# Replacements in an antibody Fv against a Kingella kingae MmcQ family protein

The starting design was an antibody Fv of 223 residues, modelled against a largely helical face of an MmcQ family protein from Kingella kingae. Its heavy chain (HC) covered a hydrophobic patch between two helices, and its light chain (LC) met the start of one helix and the nearby loops.

Target sequence: MAGTTHRPTIWCIARIFVDKIPTYAVYRHSSNRKWFAIVMQIAGTQIGLDDVDNLAVVNVKLLPEWITQLSGQHGFAPAYHMNKKHWLSVRLDNTLPSSQIVDLLKTGFEQTR

Starting design: VH: QVQLQESGPGLVKPSETLSLTCTVSGFSEDFGVDHWVRQAPGKGLEWLGVISNLGKAGYNTPFTSRLTISVDTSKNQFSLKLSSVTAADTAVYYCARSGALSSIHWGQGTLVTVSS VL: EIVLTQSPDFQSVTPKEKVTITCRASQSVENYLHWYQQKPDQSPKLLIKHATELVSGIPSRFSGSGSGTDFTLTINSLEAEDAATYYCQQSDSYPFTFGQGTKLEIK

Structure prediction before any mutation:
């Protein structure tokens, strides 16, 4: 069946850009329960932002080549408390359009298990 | 359907700059990684460098001083400039784009000959 | 940079036979190792991604195995159309690198 009566897990995380961003949330693949995204609050100093006390980020699981390409770009930071080869922190402070963040989450979901 | 097409001069004189453009159509993802690869006649594949759709380039070590890769997102194009060319730079040049779905799309390749 | 060494460099093979090609990486690339086929005057064609994942549209006689530093491409029953040069390529870290290639010819 091309469509399904069940919403994919990725739909749940996309709702954070319509609803309030949660303080902490873990998102898992339904098939194997492995994490693919984690929303959390961090201190700005954890990513080199001395003038920001707290901000929301989402840690996204990505292929290493994408981590390498995106690292150091505006809106991204080295993964906070996650393996930095497979995870990247994405700012949820409007540095990036929410549509780009959703597409990145879809990318990580499809690329990983 | 995603299509990539290389364009540029097929003949370049030694010491000049080799310049190629890749035009991409049919790619619908927000994020892609663009690659330049070449193959000298009768030789293997050689990765030259990459650029993301955010404009950050990375180059293979032998080319860091001569190679510039750039992107023009408004035209769906990315480009290669290789300065100070010699006969050793004669090759078929391929552009490629990898997308989020673990796919890679290749251009047809264009032969560039470096000759006086 | 990560050096990929393929073996053999060249192999002449009878149709219907099983062919194996190996790729050894100078350091672990986990499963970020891919296999390409290239026929004369054509662009490279991706066969296997992430060491073992058969690309859609590629015949099931192709398979890949291995992880870390040792990888194998297998063609279970060689067809005449499989005469080509095969490359492994790693995407674990920049710069991306290719093996030197393995040329298969039909006897």
């Amino acid at each position: 069946m091309a469509g399904t009566t069940h919403r994919p897990t990725i739909w749940c995380i996309a709702r954070i850009f319509v609803d309030k961003i949660p303080t902490y949330a873990v998102y898992r693949h339904s098939s194997n329960r492995k994490w693919f995204a984690i929303v959390m609050q961090i201190a700005g100093t954890q990513i080199g932002l001395d003038d920001v006390d707290n901000l929301a980020v989402v840690n996204v699981k990505l292929l290493p080549e994408w981590i390498t390409q995106l690292s150091g770009q505006h809106g991204f930071a080295p993964a906070y408390h996650m393996n930095k080869k497979h995870w990247l922190s994405v700012r949820l402070d409007n540095t990036l359009p929410s549509s780009q963040i959703v597409d990145l989450l879809k990318t990580g979901f499809e690329q990983t298990r | 359907q995603v299509q990539l097409q290389e364009s540029g001069p097929g003949l370049v004189k030694p010491s000049e700059t080799l310049s190629l453009t890749c035009t991409v159509s049919g790619f619908s993802e927000d994020f892609g990684v663009d690659h330049w690869v070449r193959q000298a006649p009768g030789k293997g594949l050689e990765w030259l460098g990459v650029i993301s759709n955010l404009g950050k380039a990375g180059y293979n070590t032998p080319f860091t001083s001569r190679l510039t890769i750039s992107v023009d997102t408004s035209k769906n194009q990315f480009s290669l400039k290789l300065s100070s060319v010699t006969a050793a730079d004669t090759a078929v040049y391929y552009c490629a784009r990898s997308g989020a779905l673990s796919s890679i799309h290749w251009g047809q390749g264009t032969l560039v000959t470096v000759s006086s | 940079e990560i050096v990929l060494t393929q073996s053999p460099d060249f192999q002449s093979v009878t149709p219907k036979e099983k062919v194996t090609i190996t790729c050894r990486a100078s350091q672990s690339v986990e499963n970020y190792l891919h296999w390409y086929q290239q026929k004369p005057d054509q662009s490279p064609k991706l066969l296997i991604k992430h060491a073992t994942e058969l690309v859609s549209g590629i015949p099931s006689r192709f398979s890949g195995s291995g992880s870390g530093t040792d990888f194998t491409l297998t063609i279970n029953s060689l067809e005449a159309e499989d005469a080509a040069t095969y490359y492994c390529q790693q995407s674990d870290s920049y710069p991306f690198t290719f093996g030197q290639g393995t040329k298969l010819e039909i006897k």

Residues are numbered sequentially along each chain, and those without an HC or LC label belong to the target. However plausible, the structures and binding effects described here were all computed, not measured.

HC F31 lay against W66, L70, Q100 and L104, with HC V33 and HC A100 also touching W66. HC S52 and LC Y94 hydrogen-bonded to Q69. LC Y32 rested on L63, P64 and H86, while LC E30 and LC D92 formed salt bridges with K85. Each mutant was made from, and compared with, the incumbent, meaning the best design up to that point.

## HC A100L

The HC A100L mutant's predicted grip on the target was far tighter than before. Alanine at this CDR-H3 position had touched W66 and T107. Leucine kept both and reached D103 and L104, probably filling hydrophobic space between the helices. Nearby, HC F31 gained contact with F76, although HC S52 lost its backbone hydrogen bond to Q69. The mutant became the incumbent.

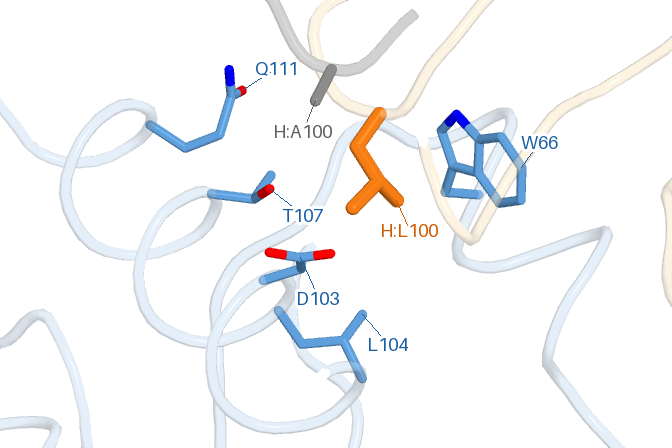
HC A100L is shown with the old side chain in gray, the new one in orange, and target W66, D103, L104, T107 and Q111 in blue. In every panel, a dashed line is a polar contact in that particular model; the text goes by what most predictions agree on, which may be fewer bonds.

## LC D92Y

The LC D92Y mutant was predicted to be little different from the incumbent in binding. In CDR-L3, aspartate's salt bridge with K85 gave way to tyrosine lying against that lysine, and LC E30 lost its bridge too. The new packing may have offset the lost charge pairing. The replacement was not kept.

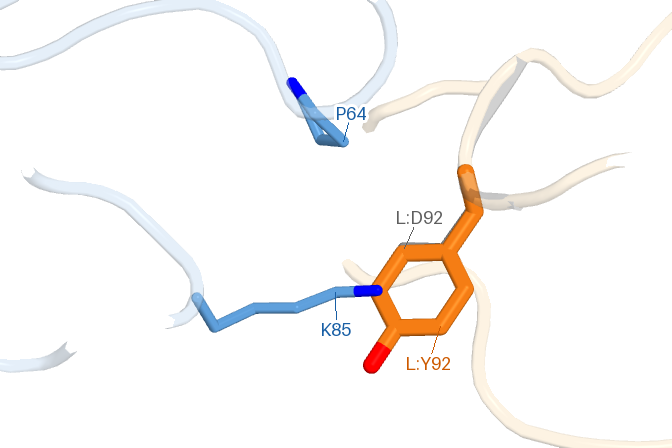
LC D92Y is shown beside target P64 and K85.

## HC S52V and HC L100W

With HC S52V and HC L100W, the complex was predicted to form far less readily. Valine in CDR-H2 still touched Q69 but could not make serine's hydrogen bond. Tryptophan reached L62 and L70 while giving up leucine's contact with D103. The lost bond, an oversized ring or both could have been responsible, and neither replacement was kept.

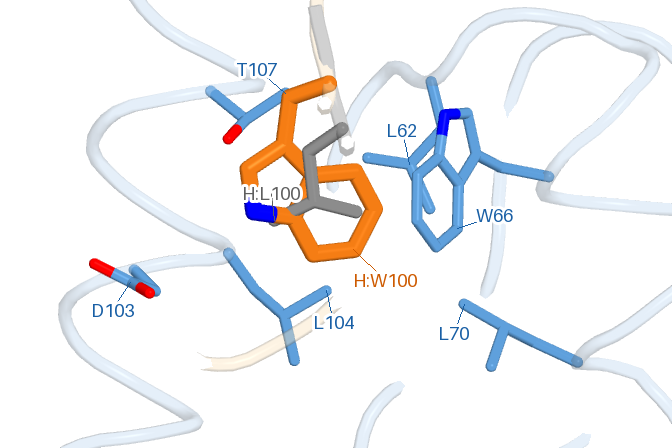
HC L100W is shown among target L62, W66, L70, D103, L104 and T107.

## HC A57T and HC G58N

The mutant carrying HC A57T and HC G58N was expected to bind more avidly than the incumbent. Neither residue at HC 57 in CDR-H2 made steady contact with the target. Asparagine at HC 58 brushed T68 and Q69, where glycine had made no lasting contact, and LC S91 gained a hydrogen bond to E65. An amide plausibly suited this polar edge, though the pair alone could not assign credit. Both replacements were carried forward.

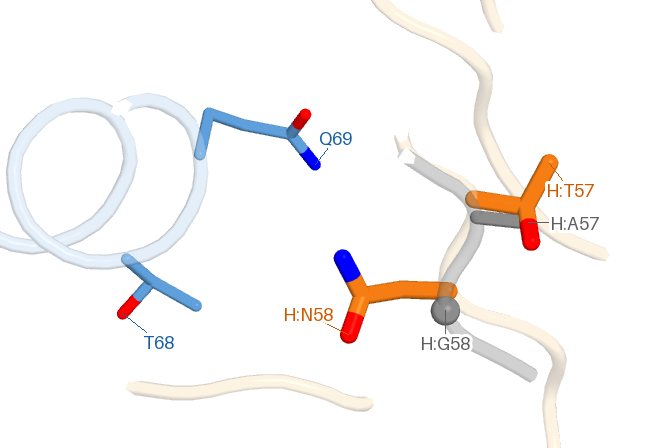
HC G58N and HC A57T are shown with target T68 and Q69.

## HC G32F

For the HC G32F mutant, the modelled interface bound better. Like the glycine before it, phenylalanine in CDR-H1 only grazed W66, so direct contact did not explain the gain. The effect may have come through loop shape: the HC L100 backbone gained a hydrogen bond to T107, HC L101 met D103, and HC D30 no longer sat near the like charge of D103. This mutant became the incumbent.

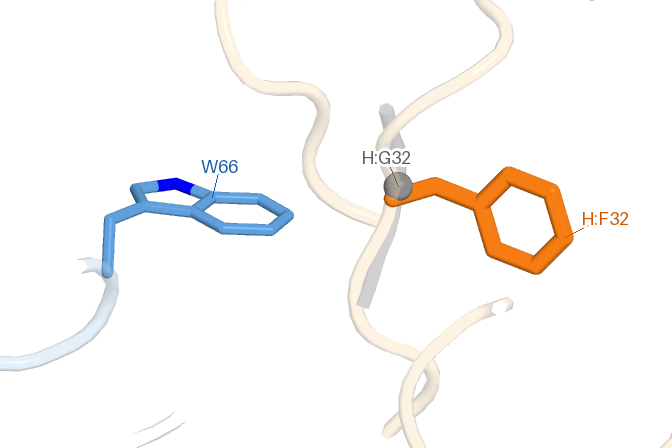
HC G32F is shown near target W66.

## HC K56Y and LC Y32V

With HC K56Y and LC Y32V, the computed grip was far looser than before. The CDR-H2 lysine had hydrogen-bonded to the backbone of T68 and S71, whereas tyrosine lay against Q73 and H74 and bonded to the H74 backbone. Valine in CDR-L1 touched P64 and E65 but lost the ring's hold on L63 and H86. The whole pose shifted, and either replacement might have unseated it. Both were dropped.

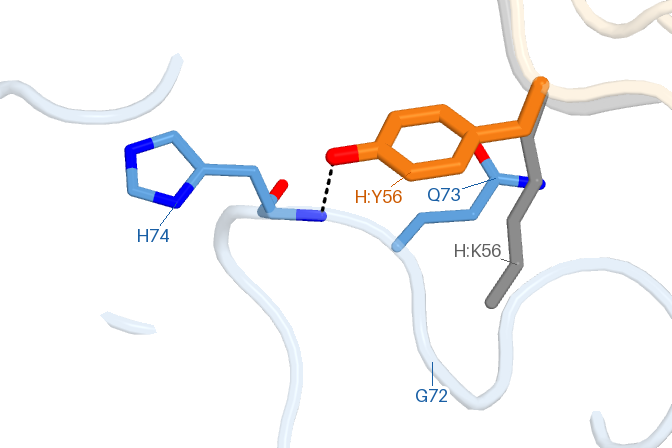
HC K56Y is shown with target G72, Q73 and H74, with the old binder laid onto the new pose.

## HC D30S and LC S91R

The mutant with HC D30S and LC S91R was, by prediction, about as strong a binder as the incumbent. Serine in CDR-H1 hydrogen-bonded to D103, where aspartate had bonded to Q100. Arginine in CDR-L3 turned a glancing contact with E65 into a salt bridge, but CDR-H3 lost some contacts with D103, K106 and T107. Gains and losses may have cancelled, and the incumbent stayed.

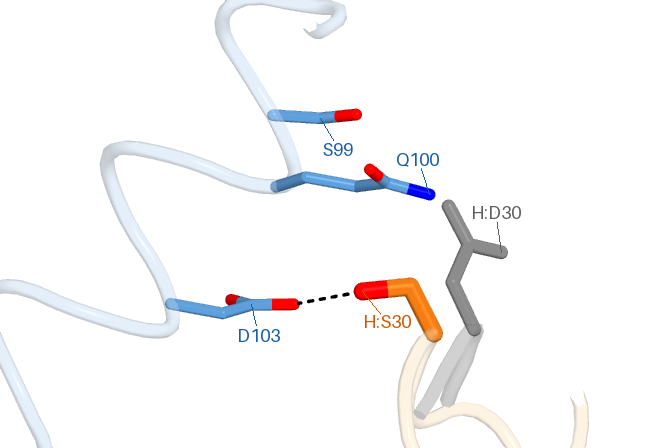
HC D30S is shown with target S99, Q100 and D103.

## HC F31A

Upon the HC F31A replacement, the complex was expected to form less readily. Phenylalanine had spanned W66, L70, F76, Q100 and L104, but alanine reached only W66, and neighbouring HC D30 let go of Q100. A methyl group probably left the hydrophobic patch underfilled. Phenylalanine was retained.

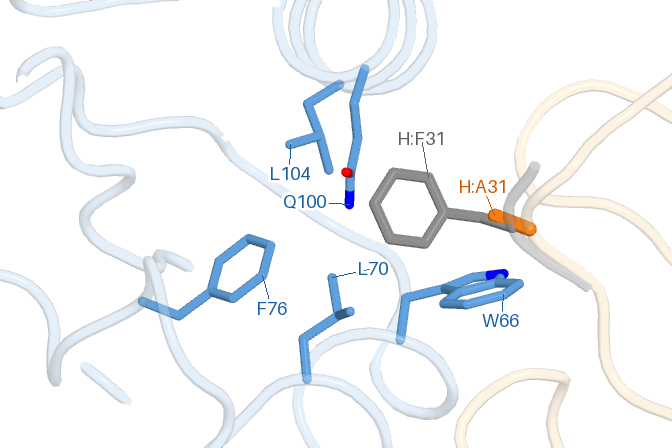
HC F31A is shown among target W66, L70, F76, Q100 and L104.

## LC D92Y in a new background

Made from the current incumbent, the LC D92Y mutant was predicted to bind about as well as its parent. Tyrosine again displaced the salt bridge, this time both leaning on K85 and hydrogen-bonding to it. That lysine apparently accepted either kind of partner. Aspartate stayed.

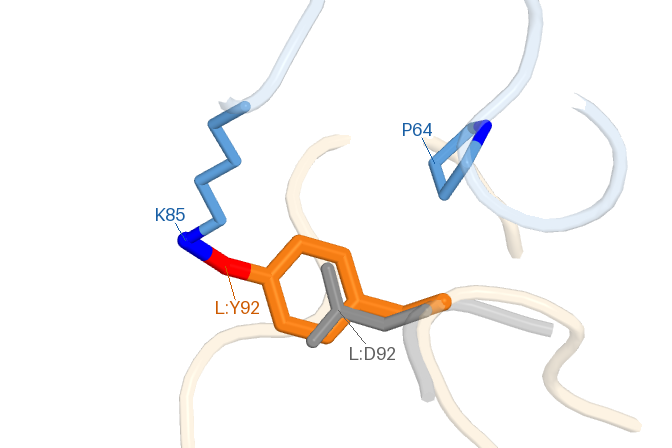
LC D92Y is shown next to target P64 and K85.

## HC F31N and LC F96R

For the mutant with HC F31N and LC F96R, the modelled interface bound far worse. Asparagine kept only W66 of the ring's partners, and its polar amide probably suited that patch poorly. Arginine in CDR-L3 exchanged packing against E65 for a salt bridge, which did not rescue the pair and may have carried its own cost. Neither was kept.

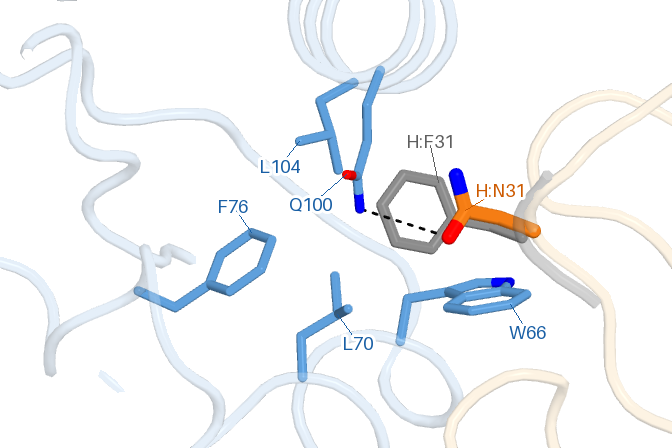
HC F31N is shown among target W66, L70, F76, Q100 and L104.

## LC S91R

The LC S91R mutant's predicted grip was scarcely tighter or looser than before. On its own, arginine again bridged to E65, which serine had only skimmed. Again the HC L100 backbone lost its bond to T107, and HC L101 left D103 and K106. The bridge seemed to come at the expense of CDR-H3 contacts, and the incumbent stood.

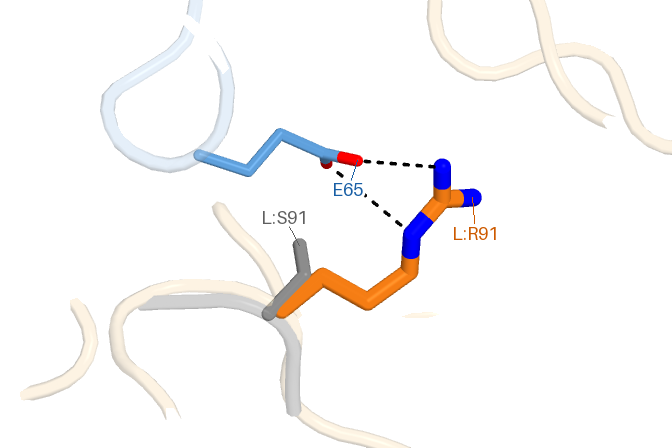
LC S91R is shown with target E65.

## HC V33Y

The HC V33Y mutant was computed to be a far weaker binder than the incumbent. Valine in CDR-H1 had touched only W66, while tyrosine added E65, Q69 and a hydrogen bond to the E65 backbone. These contacts did not explain the loss, although the ring may have been too bulky for the space beside the helix. Valine was retained.

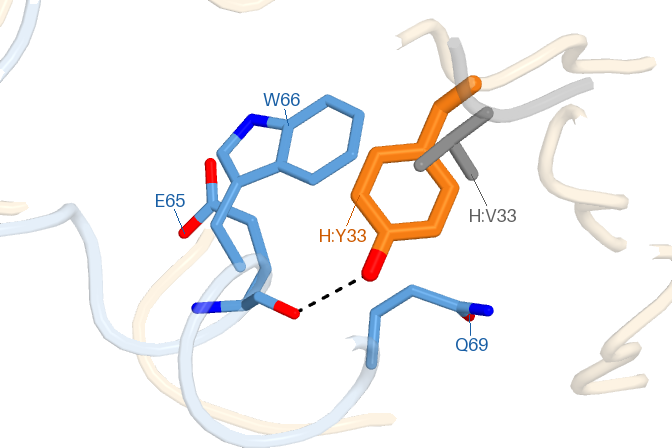
HC V33Y is shown with target E65, W66 and Q69.

## HC S98K

With HC S98K, the complex was predicted to form about as readily. Serine in CDR-H3 had hardly reached E65, and lysine formed a salt bridge with it. The cost of stripping water from both charges may have consumed the benefit. The replacement was not kept.

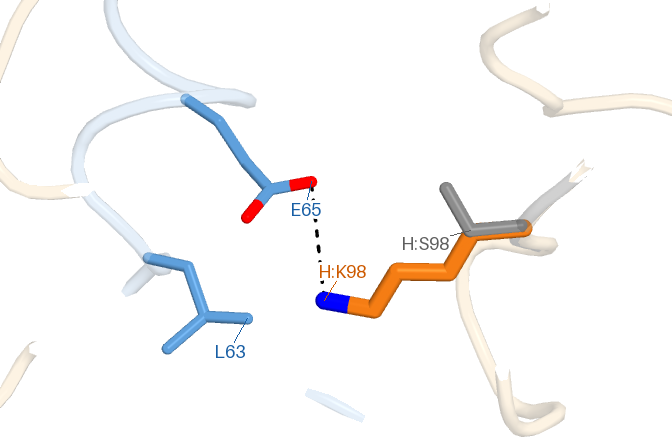
HC S98K is shown with target L63 and E65.

## HC N53D and LC D92M

The mutant carrying HC N53D and LC D92M was expected to bind less avidly than the incumbent. HC 53 in CDR-H2 grazed W66 before and after, while methionine lay against K85 in place of the salt bridge. CDR-H3 contacts also rearranged. Since tyrosine had removed the same bridge harmlessly, the cause may have been methionine itself or the new negative charge at HC 53. Both were dropped.

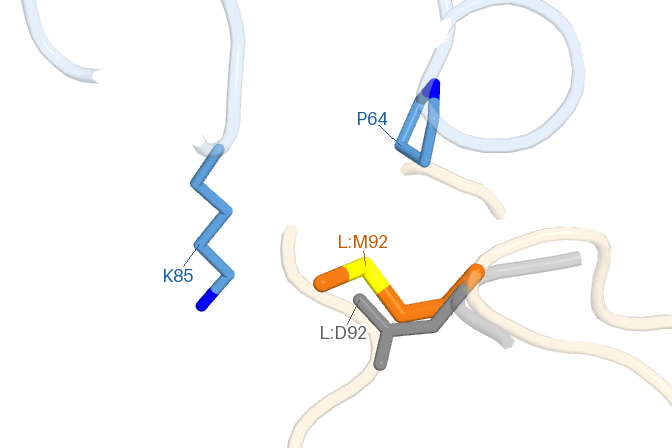
LC D92M is shown beside target P64 and K85.

## HC T57A

For the HC T57A mutant, the modelled interface bound much as before. Neither threonine nor the restored alanine made steady target contact. This reversion suggested that HC G58N had supplied the gain when the two positions changed together. The incumbent kept its threonine.

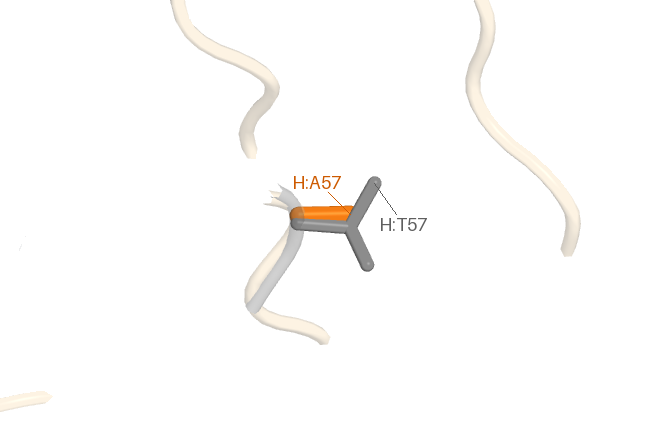
HC T57A is shown with no target residue close enough to be drawn.

## HC K56R and LC S91R

With HC K56R and LC S91R, the predicted grip was about as tight as before. Arginine at HC 56 preserved lysine's hydrogen bonds to the backbone of T68 and S71 and also bonded to that of Q69, so either long, basic side chain seemed to suit this helix end. LC R91 repeated its trade of CDR-H3 contacts for a bridge to E65. The incumbent was unchanged.

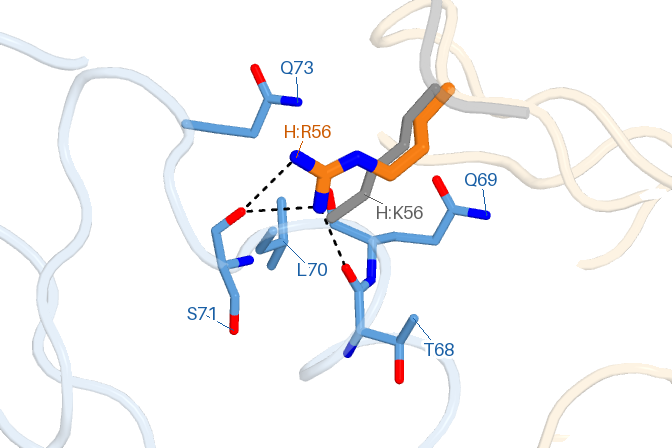
HC K56R is shown with target T68, Q69, L70, S71 and Q73.

## The design with HC G32F, A57T, G58N and A100L

The best design overall carried these four HC replacements and was predicted to bind far better than the start, with a confidently modelled interface. In it, HC N58 hydrogen-bonded to Q69.

Final design: VH: QVQLQESGPGLVKPSETLSLTCTVSGFSEDFFVDHWVRQAPGKGLEWLGVISNLGKTNYNTPFTSRLTISVDTSKNQFSLKLSSVTAADTAVYYCARSGLLSSIHWGQGTLVTVSS VL: EIVLTQSPDFQSVTPKEKVTITCRASQSVENYLHWYQQKPDQSPKLLIKHATELVSGIPSRFSGSGSGTDFTLTINSLEAEDAATYYCQQSDSYPFTFGQGTKLEIK

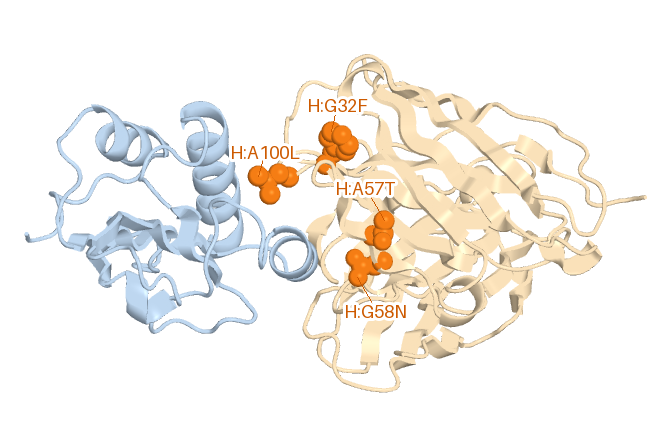
The whole final complex is shown with the target in pale blue, the binder in pale orange, and side chains that differ from the start as orange spheres.

## What this target wants from a binder

The predictions favored well-fitted hydrophobic side chains on the patch around W66 and L104: phenylalanine at HC 31, leucine at HC 100 and a compact valine at HC 33. Phenylalanine at HC 32 helped too, probably indirectly.

Around that core, the favored designs offered hydrogen bonds to Q69 from HC S52, HC N58 and LC Y94, and to the helix end from a basic residue at HC 56. They also kept LC Y32 against L63, P64 and H86. Salt bridges mattered less, since new ones to E65 brought no predicted gain and LC 92 tolerated tyrosine opposite K85.

The predictions argued against shrinking HC F31 or placing tyrosine at HC 33. Tryptophan at HC 100, valine at HC 52 or LC 32, tyrosine at HC 56, asparagine at HC 31, arginine at LC 96, aspartate at HC 53 and methionine at LC 92 were also suspect, though each was tested only in a pair.